The target is a bacterial DUF4911 domain-containing protein: METIKKFIRVDRREIAFLKFVLEACEGIATMRTIDGPSGTILFSISPGCEHEADRVLRDLEREIMMESVVPGKEYIRRSHEY

The starting binder is a nanobody: EVQLVESGGRLVRTGGSLRLSCAASGLTGRPISMSWFRQAPGKEREVVADIYASDGDTWHADFVKGRFTISRDNAKNTVYLQMNSLKPEDTAVYYCARWELRGGLYREHWGQGTQVTVSS

Predicted structure:
């Protein structure tokens, strides 16, 4: 069994926009805010949708500031909660 | 395809010991961590222990600290859980999980689990 994850940081003011975009893409990926103050977001990508998810994220990078982040050990440890 | 196969679960008496094994095959990414979690009937899953691939750093949940020890054999791509001083509340299905990084994405895999039953 497999899950696929990507961790990013955004300006917290962009979170509502991200939710709006991803509602249109719900078969490809979902998002969860894992730390609101820092703007840290977890993207959960459907297996087999990696290319489509990458395209969506690249398009979003043209509209908002995003950076990939390395998750802390505590987020990896709690992998079954997300 | 990545496969994780847990083994070693069985029925034991309170105070007994078990060693669980988790063999991994089909690995394609950079290893991040290996872990054990458990789920008893009607309860949420809980993380028991993990070991971080890069430095071998280990962590154990407070409810098993001093009783369970995670370890690994990298040559065999196998992670172990040594379980001592078992209690009835340790009864659960135990799963191993493995995180890998491939293509810029974190991928988590887990097996089908192995049943541990601790009787009074």
């Amino acid at each position: 069994m497999e899950t696929i994850k990507k961790f990013i940081r955004v300006d917290r003011r962009e979170i509502a926009f991200l939710k709006f975009v991803l509602e249109a893409c719900e078969g490809i990926a979902t998002m969860r805010t894992i730390d609101g103050p820092s703007g840290t977001i977890l993207f959960s990508i459907s297996p087999g949708c990696e290319h489509e998810a990458d395209r969506v994220l690249r398009d979003l990078e043209r509209e908002i500031m995003m950076e990939s982040v390395v998750p802390g050990k505590e987020y990896i440890r709690r992998s079954h909660e997300y | 395809e990545v496969q994780l196969v847990e083994s070693g679960g069985r029925l034991v008496r309170t105070g007994g010991s078990l060693r669980l094994s988790c063999a991994a095959s089909g690995l394609t990414g950079r290893p991040i961590s290996m872990s054990w979690f458990r789920q008893a009937p009607g309860k949420e899953r809980e993380v028991v222990a993990d070991i971080y691939a890069s430095d071998g750093d280990t962590w154990h949940a407070d409810f098993v600290k001093g009783r369970f020890t995670i370890s690994r054999d990298n040559a065999k791509n196998t992670v172990y859980l040594q379980m001592n001083s078992l209690k009835p509340e340790d009864t659960a299905v135990y799963y191993c999980a493995r995180w890998e990084l491939r293509g810029g994405l974190y991928r988590e895999h887990w097996g089908q689990g192995t049943q541990v039953t601790v009787s009074s």

The site combines the target's N-terminal stretch, Met1 to Phe7, with nearby residues such as Glu50 and Pro71 and a helix bearing Lys73, Ile76, Arg77 and His80. The nanobody's CDR3 loop pairs with the N-terminal strand through backbone hydrogen bonds, while CDR2 and parts of the framework face the helix. Numbering is sequential along each chain and follows no antibody scheme.

All structures and outcomes here are computed predictions, and real binding may differ. Each round makes one swap in the binder and compares the result with the incumbent, the best design so far.

## Round 1: Tyr52

What does phenylalanine in place of Tyr52 do in CDR2?

It is predicted to be helpful, and Phe52 is carried forward. Either ring rests against the target's Lys73 and Ile76, so the contacts do not explain the gain. The tyrosine hydroxyl appears dispensable here.

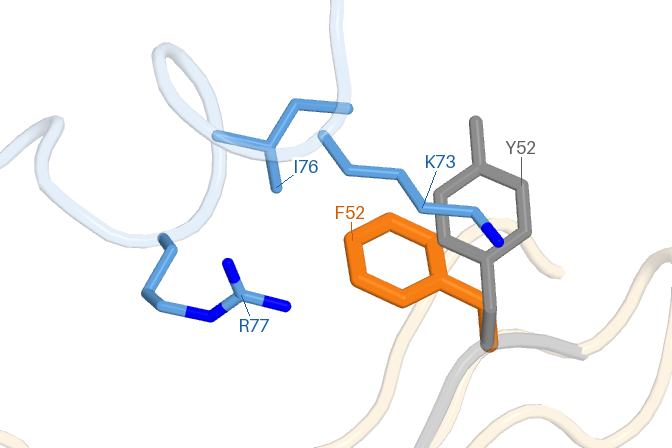
Phenylalanine (orange) in place of Tyr52 (gray), with the target's Lys73, Ile76 and Arg77 in blue. Each close-up shows one of several predicted models, with close polar atoms joined by dashes; a bond that most other predictions lack is treated as absent in the text.

## Round 2: Arg107

How does the binder fare with proline in place of Arg107, in CDR3?

It is predicted to bind far worse, and the incumbent stays. Arginine forms salt bridges with the target's Glu2 and Glu50, whereas the proline variant cannot be placed reliably. Proline removes the positive charge and may also distort the backbone where it pairs with the target's strand.

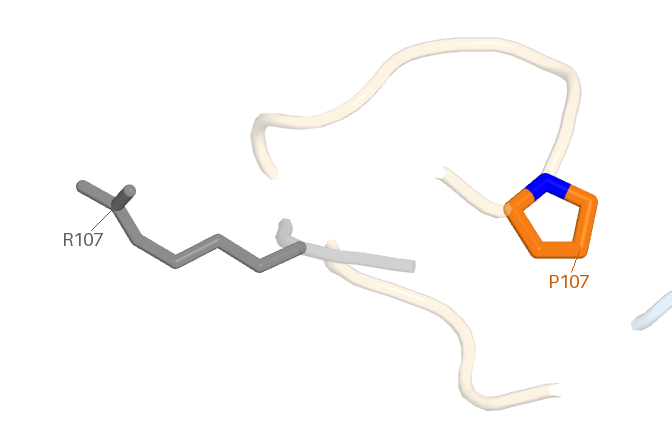
Proline in place of Arg107, with the old binder laid onto the new pose and no target residue near enough to draw.

## Round 3: Trp99

What follows from leucine in place of Trp99, in CDR3?

The swap is expected to help, and Leu99 joins Phe52 in the incumbent. Tryptophan lies against the target's Lys5, Phe7, Ile76 and Ser79; leucine keeps only Ile76. Elsewhere, the target's Arg77 gains a salt bridge with binder Asp57 and packing from Phe52. Binder Val47 shifts from Arg77 to the target's His80, and binder Glu108 loses a hydrogen bond to target Thr3. The smaller side chain may let CDR2 settle better against the helix.

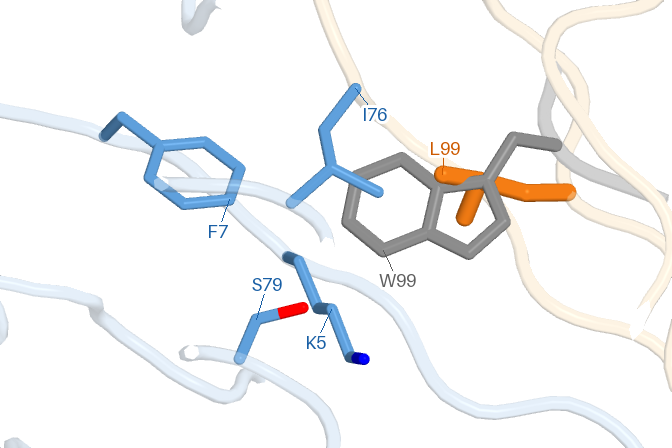
Leucine in place of Trp99, with the target's Lys5, Phe7, Ile76 and Ser79.

## Round 4: Arg107

With Leu99 present, what does proline in place of Arg107 do?

It is again expected to hurt badly and is dropped. The incumbent's arginine still pairs with the target's Glu2 and Glu50, and proline leaves no dependable binding arrangement. The change at position 99 does not seem to ease this position's demands.

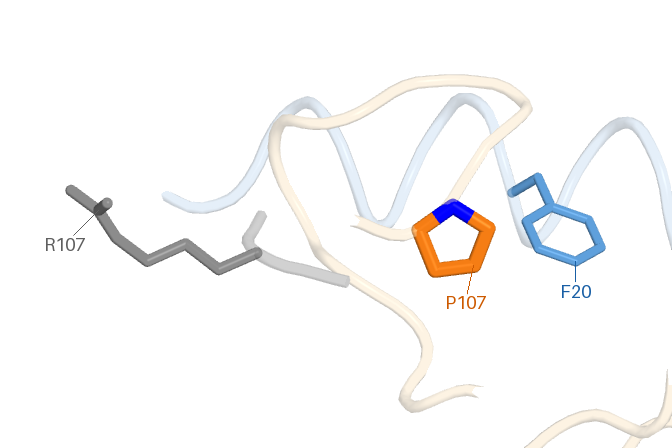
Proline in place of Arg107, with the old binder overlaid on the new pose and the target's Phe20 shown.

## Round 5: Ser33

What is the effect of asparagine in place of Ser33, in CDR1?

It is predicted to be very harmful, so serine stays. Serine only grazes the target's Ile76, and asparagine brushes Ile76 and His80. Salt bridges disappear elsewhere, between binder Asp57 and target Arg77 and between binder Arg107 and target Glu50. The extra bulk may nudge the whole binder out of alignment.

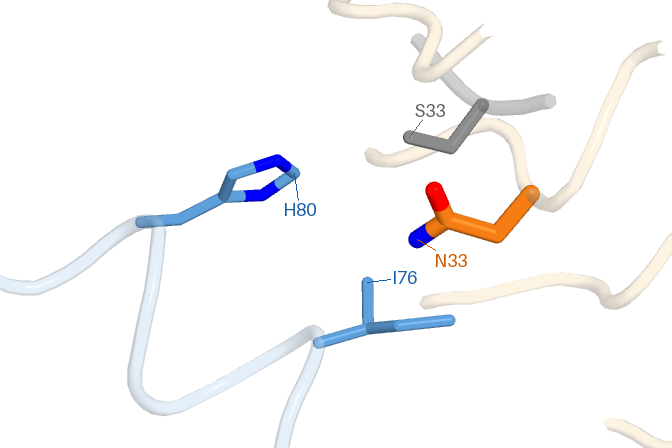
Asparagine in place of Ser33, with the target's Ile76 and His80.

## Round 6: Gly104

How does aspartate in place of Gly104, in CDR3, affect the design?

The variant is predicted to bind better and becomes the incumbent. Glycine has no lasting contact with the target, while aspartate forms a salt bridge with its Lys6. Binder Arg107 also comes to rest against target Ile4. The new charge pair is the likely source of the gain.

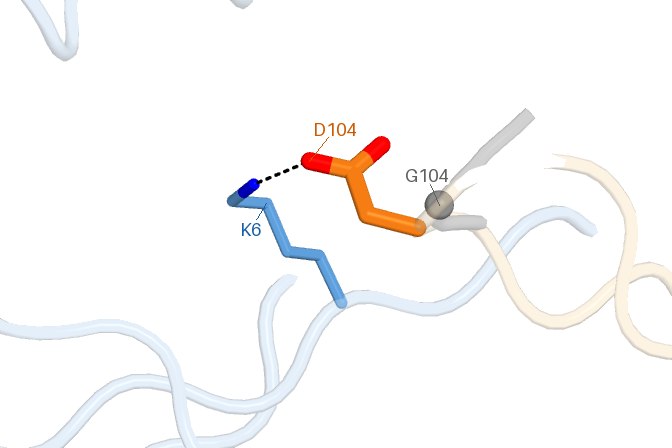
Aspartate in place of Gly104, with the target's Lys6.

## Round 7: Arg107

With Asp104 in the same loop, what comes of proline in place of Arg107?

Predicted binding is once more far worse, and arginine is retained. It now touches the target's Ile4 as well as bridging to Glu2 and Glu50, while the proline variant's position is uncertain. The added charge pair nearby apparently cannot compensate.

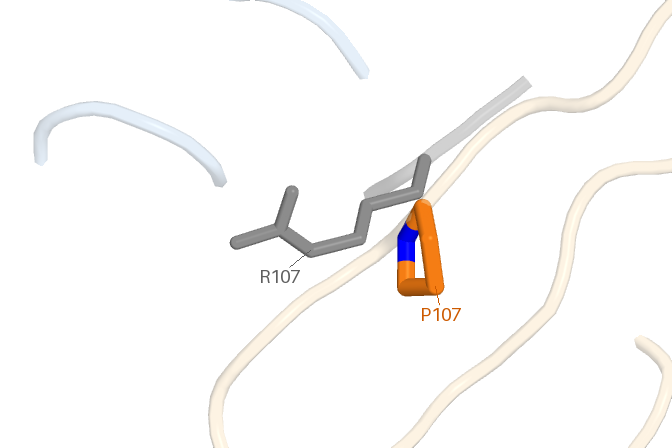
Proline in place of Arg107, with the old binder superimposed on the new pose and no target residue within drawing range.

## Round 8: Ser33

What does asparagine in place of Ser33 do now that the binder carries Asp104?

It is expected to hurt greatly and is set aside. Serine makes only glancing contact with the target's Ile76, yet with asparagine no trustworthy complex emerges. That light contact explains little, though limited room would fit both rounds at this position.

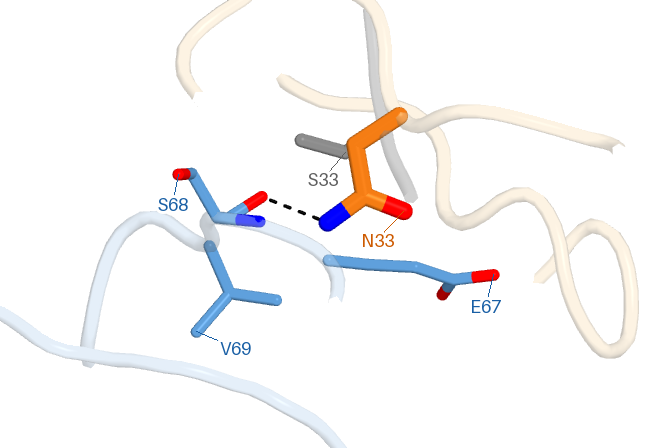
Asparagine in place of Ser33, with the old binder laid onto the new pose beside the target's Glu67, Ser68 and Val69.

## Round 9: Pro31

What happens with valine in place of Pro31, in CDR1?

The swap is predicted to be harmless but brings no clear gain, so the incumbent stands. Neither residue consistently touches the target, which probably explains why exchanging these nonpolar side chains matters so little.

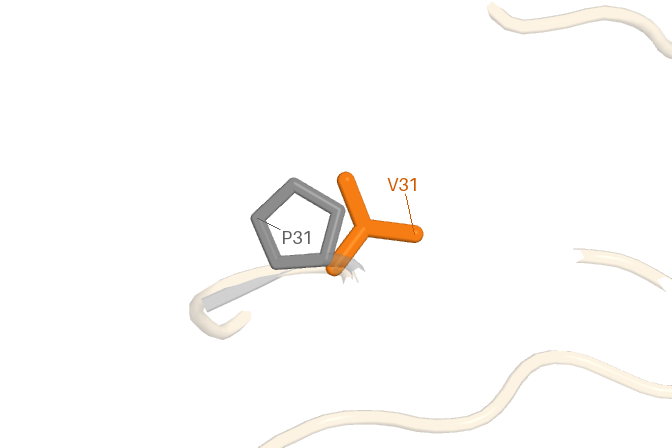
Valine in place of Pro31, with no target residue close enough to show.

## Round 10: Asp50

How does the design respond to tryptophan in place of Asp50, in CDR2?

It is predicted to bind far worse, and Asp50 remains. Aspartate lies against the target's Arg77 and forms a salt bridge with it; the tryptophan variant has no reliable placement. Lost charge, crowding by the large ring or both could be responsible.

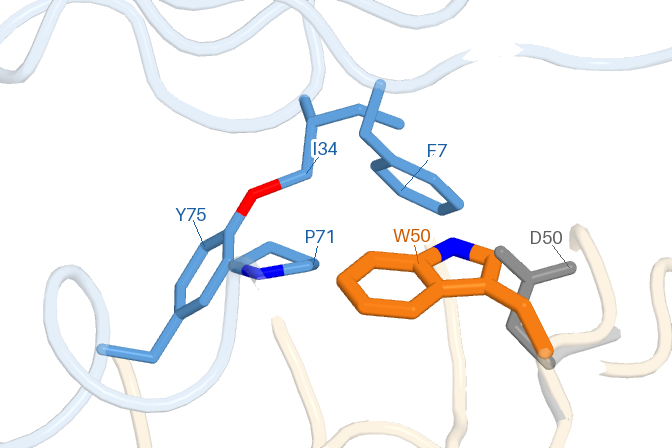
Tryptophan in place of Asp50, with the old binder overlaid on the new pose and the target's Phe7, Ile34, Pro71 and Tyr75 shown.

## Round 11: Asp57

What does leucine in place of Asp57 do in CDR2?

It is predicted to be very harmful and is not kept. Aspartate pairs with the target's Lys73 and Arg77, and with leucine the binding geometry becomes uncertain. Leucine has a similar branched shape but no charge, suggesting that this basic patch favors an acidic partner.

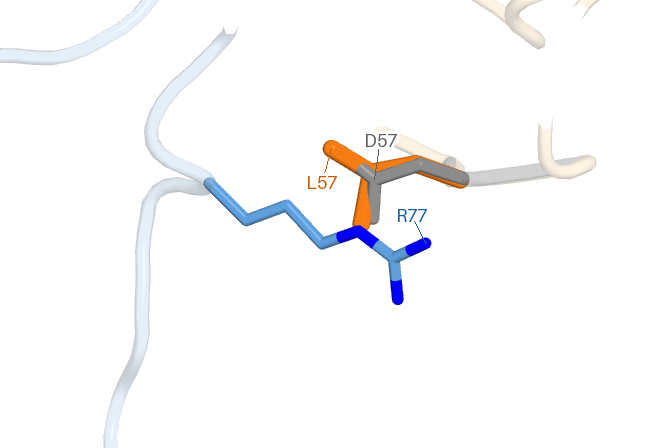
Leucine in place of Asp57, with the old binder laid onto the new pose and the target's Arg77 shown.

## Round 12: Tyr106

What follows from alanine in place of Tyr106, in CDR3?

The swap is expected to hurt severely, so tyrosine stays. Alanine preserves the backbone hydrogen bond to the target's Lys5 but gives up the ring's packing against Lys5, Phe7 and Pro71. Binder Glu108 also loses its hydrogen bond to target His80. Backbone pairing alone seems insufficient here.

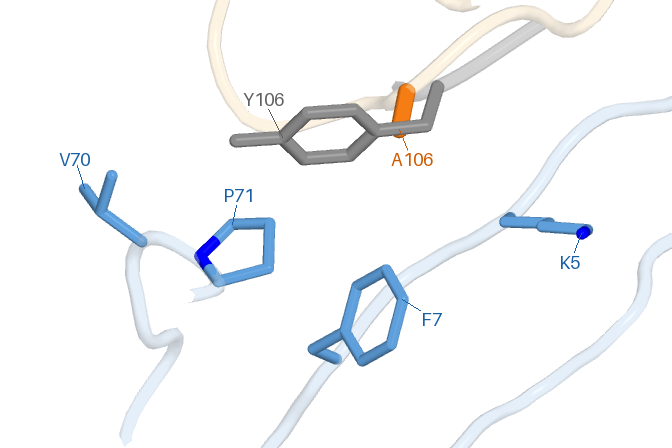
Alanine in place of Tyr106, with the target's Lys5, Phe7, Val70 and Pro71.

## Round 13: Tyr106

And what of glutamine in place of Tyr106?

This variant is also predicted to bind far worse and is discarded. It cannot be positioned with confidence, whereas tyrosine nestles against the target's Lys5, Phe7 and Pro71. Together with the alanine result, this suggests a need for a broad ring that a flexible polar chain does not meet.

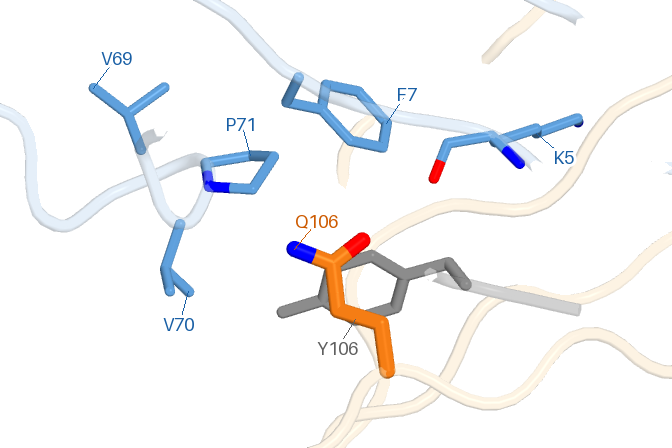
Glutamine in place of Tyr106, with the target's Lys5, Phe7, Val69, Val70 and Pro71.

## Round 14: Phe52

What is the effect of tryptophan in place of Phe52, in CDR2?

It is predicted to be harmful, and the incumbent holds. Tryptophan still meets the target's Lys73 and Ile76 but loses phenylalanine's contact with Arg77. Since phenylalanine also outperforms tyrosine, a compact, nonpolar ring may suit this spot best.

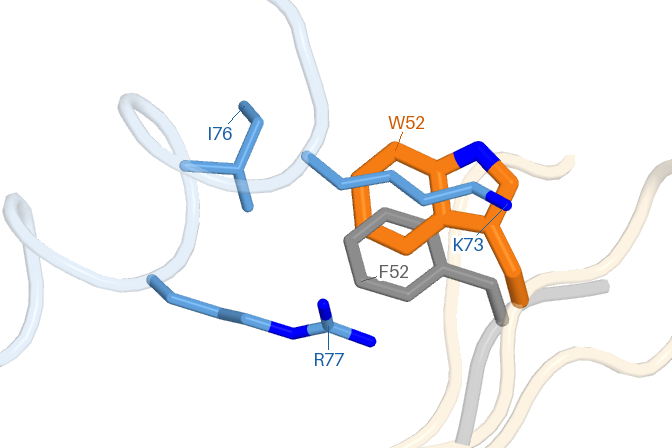
Tryptophan in place of Phe52, with the target's Lys73, Ile76 and Arg77.

## Round 15: Asp104

How does the binder fare with asparagine in place of Asp104, in CDR3?

It is predicted to bind worse, so Asp104 is kept. The salt bridge to the target's Lys6 vanishes with no stable contact to replace it, and binder Arg107 leaves target Ile4. Asparagine is nearly the same size as aspartate, which points to charge as aspartate's advantage over both it and glycine.

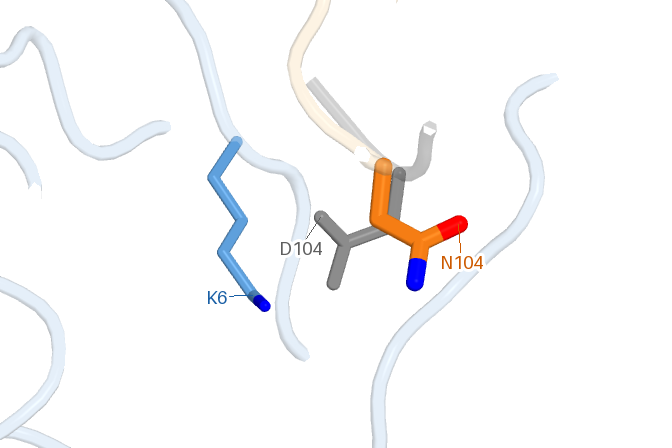
Asparagine in place of Asp104, with the target's Lys6.

## Round 16: Asp55

What happens with asparagine in place of Asp55, in CDR2?

The swap is expected to hurt and is not adopted. The salt bridge with the target's Lys73 dwindles to a faint touch. Target Arg77 loses its contacts with binder Phe52 and Asp57 and picks up Val47, while target His80 trades packing with binder Phe37 for Glu108. The charge at position 55 may help hold CDR2 in register along the helix.

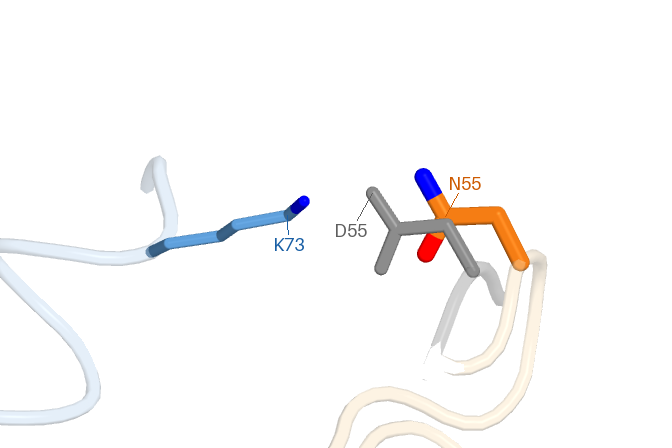
Asparagine in place of Asp55, with the target's Lys73.

## Round 17: Asp55

What does glycine in place of Asp55 do?

It is predicted to be very harmful, and aspartate stays. The incumbent pairs this residue with the target's Lys73, but the glycine variant finds no convincing fit. Like asparagine, glycine removes the charge; it may also loosen the loop, which could account for the larger penalty.

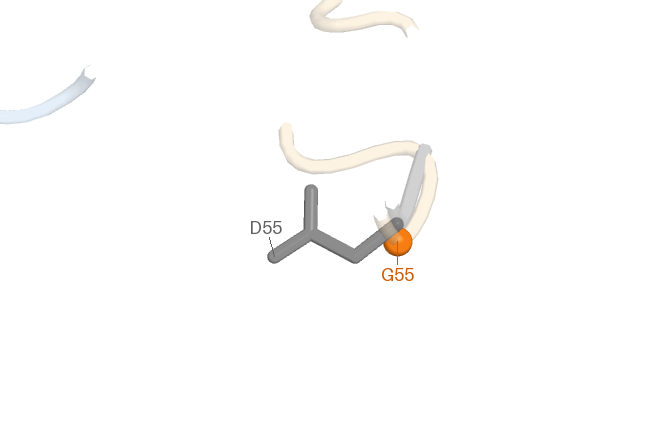
Glycine in place of Asp55, with the old binder overlaid on the new pose and no target residue near enough to draw.

## The resulting design

The best design overall has phenylalanine in place of Tyr52, leucine in place of Trp99 and aspartate in place of Gly104. It is predicted to bind far better than the starting nanobody, with moderate confidence in the modelled interface.

Its sequence is: EVQLVESGGRLVRTGGSLRLSCAASGLTGRPISMSWFRQAPGKEREVVADIFASDGDTWHADFVKGRFTISRDNAKNTVYLQMNSLKPEDTAVYYCARLELRGDLYREHWGQGTQVTVSS

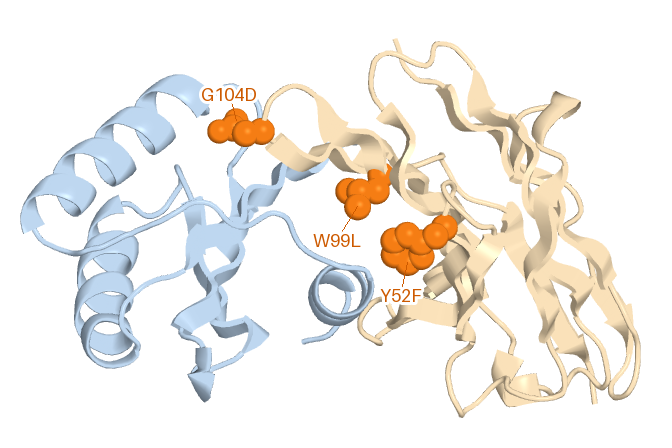
The whole final complex, with the target pale blue, the binder pale orange and the side chains that differ from the start as orange spheres.

## What this target wants

Against the target's Lys73, Ile76 and Arg77, the predictions favor acidic side chains at binder positions 50, 55 and 57, phenylalanine over other tested rings at 52, and leucine over tryptophan at 99. The binder's Phe37, Val47 and Trp59 add packing along this helix, though no swap tests them.

Along the target's N-terminal stretch, the modelled binder pairs its backbone through Tyr106, Glu108 and Trp110. The favored side chains are an acid at 104 for target Lys6, an aromatic ring at 106 for target Lys5, Phe7 and Pro71, and arginine at 107 for target Glu2 and Glu50, although arginine is compared only with proline.

The predictions argue against neutralizing the binder's interface aspartates, removing the ring at 106, placing proline at 107, or adding bulk at 33, 50 or 52.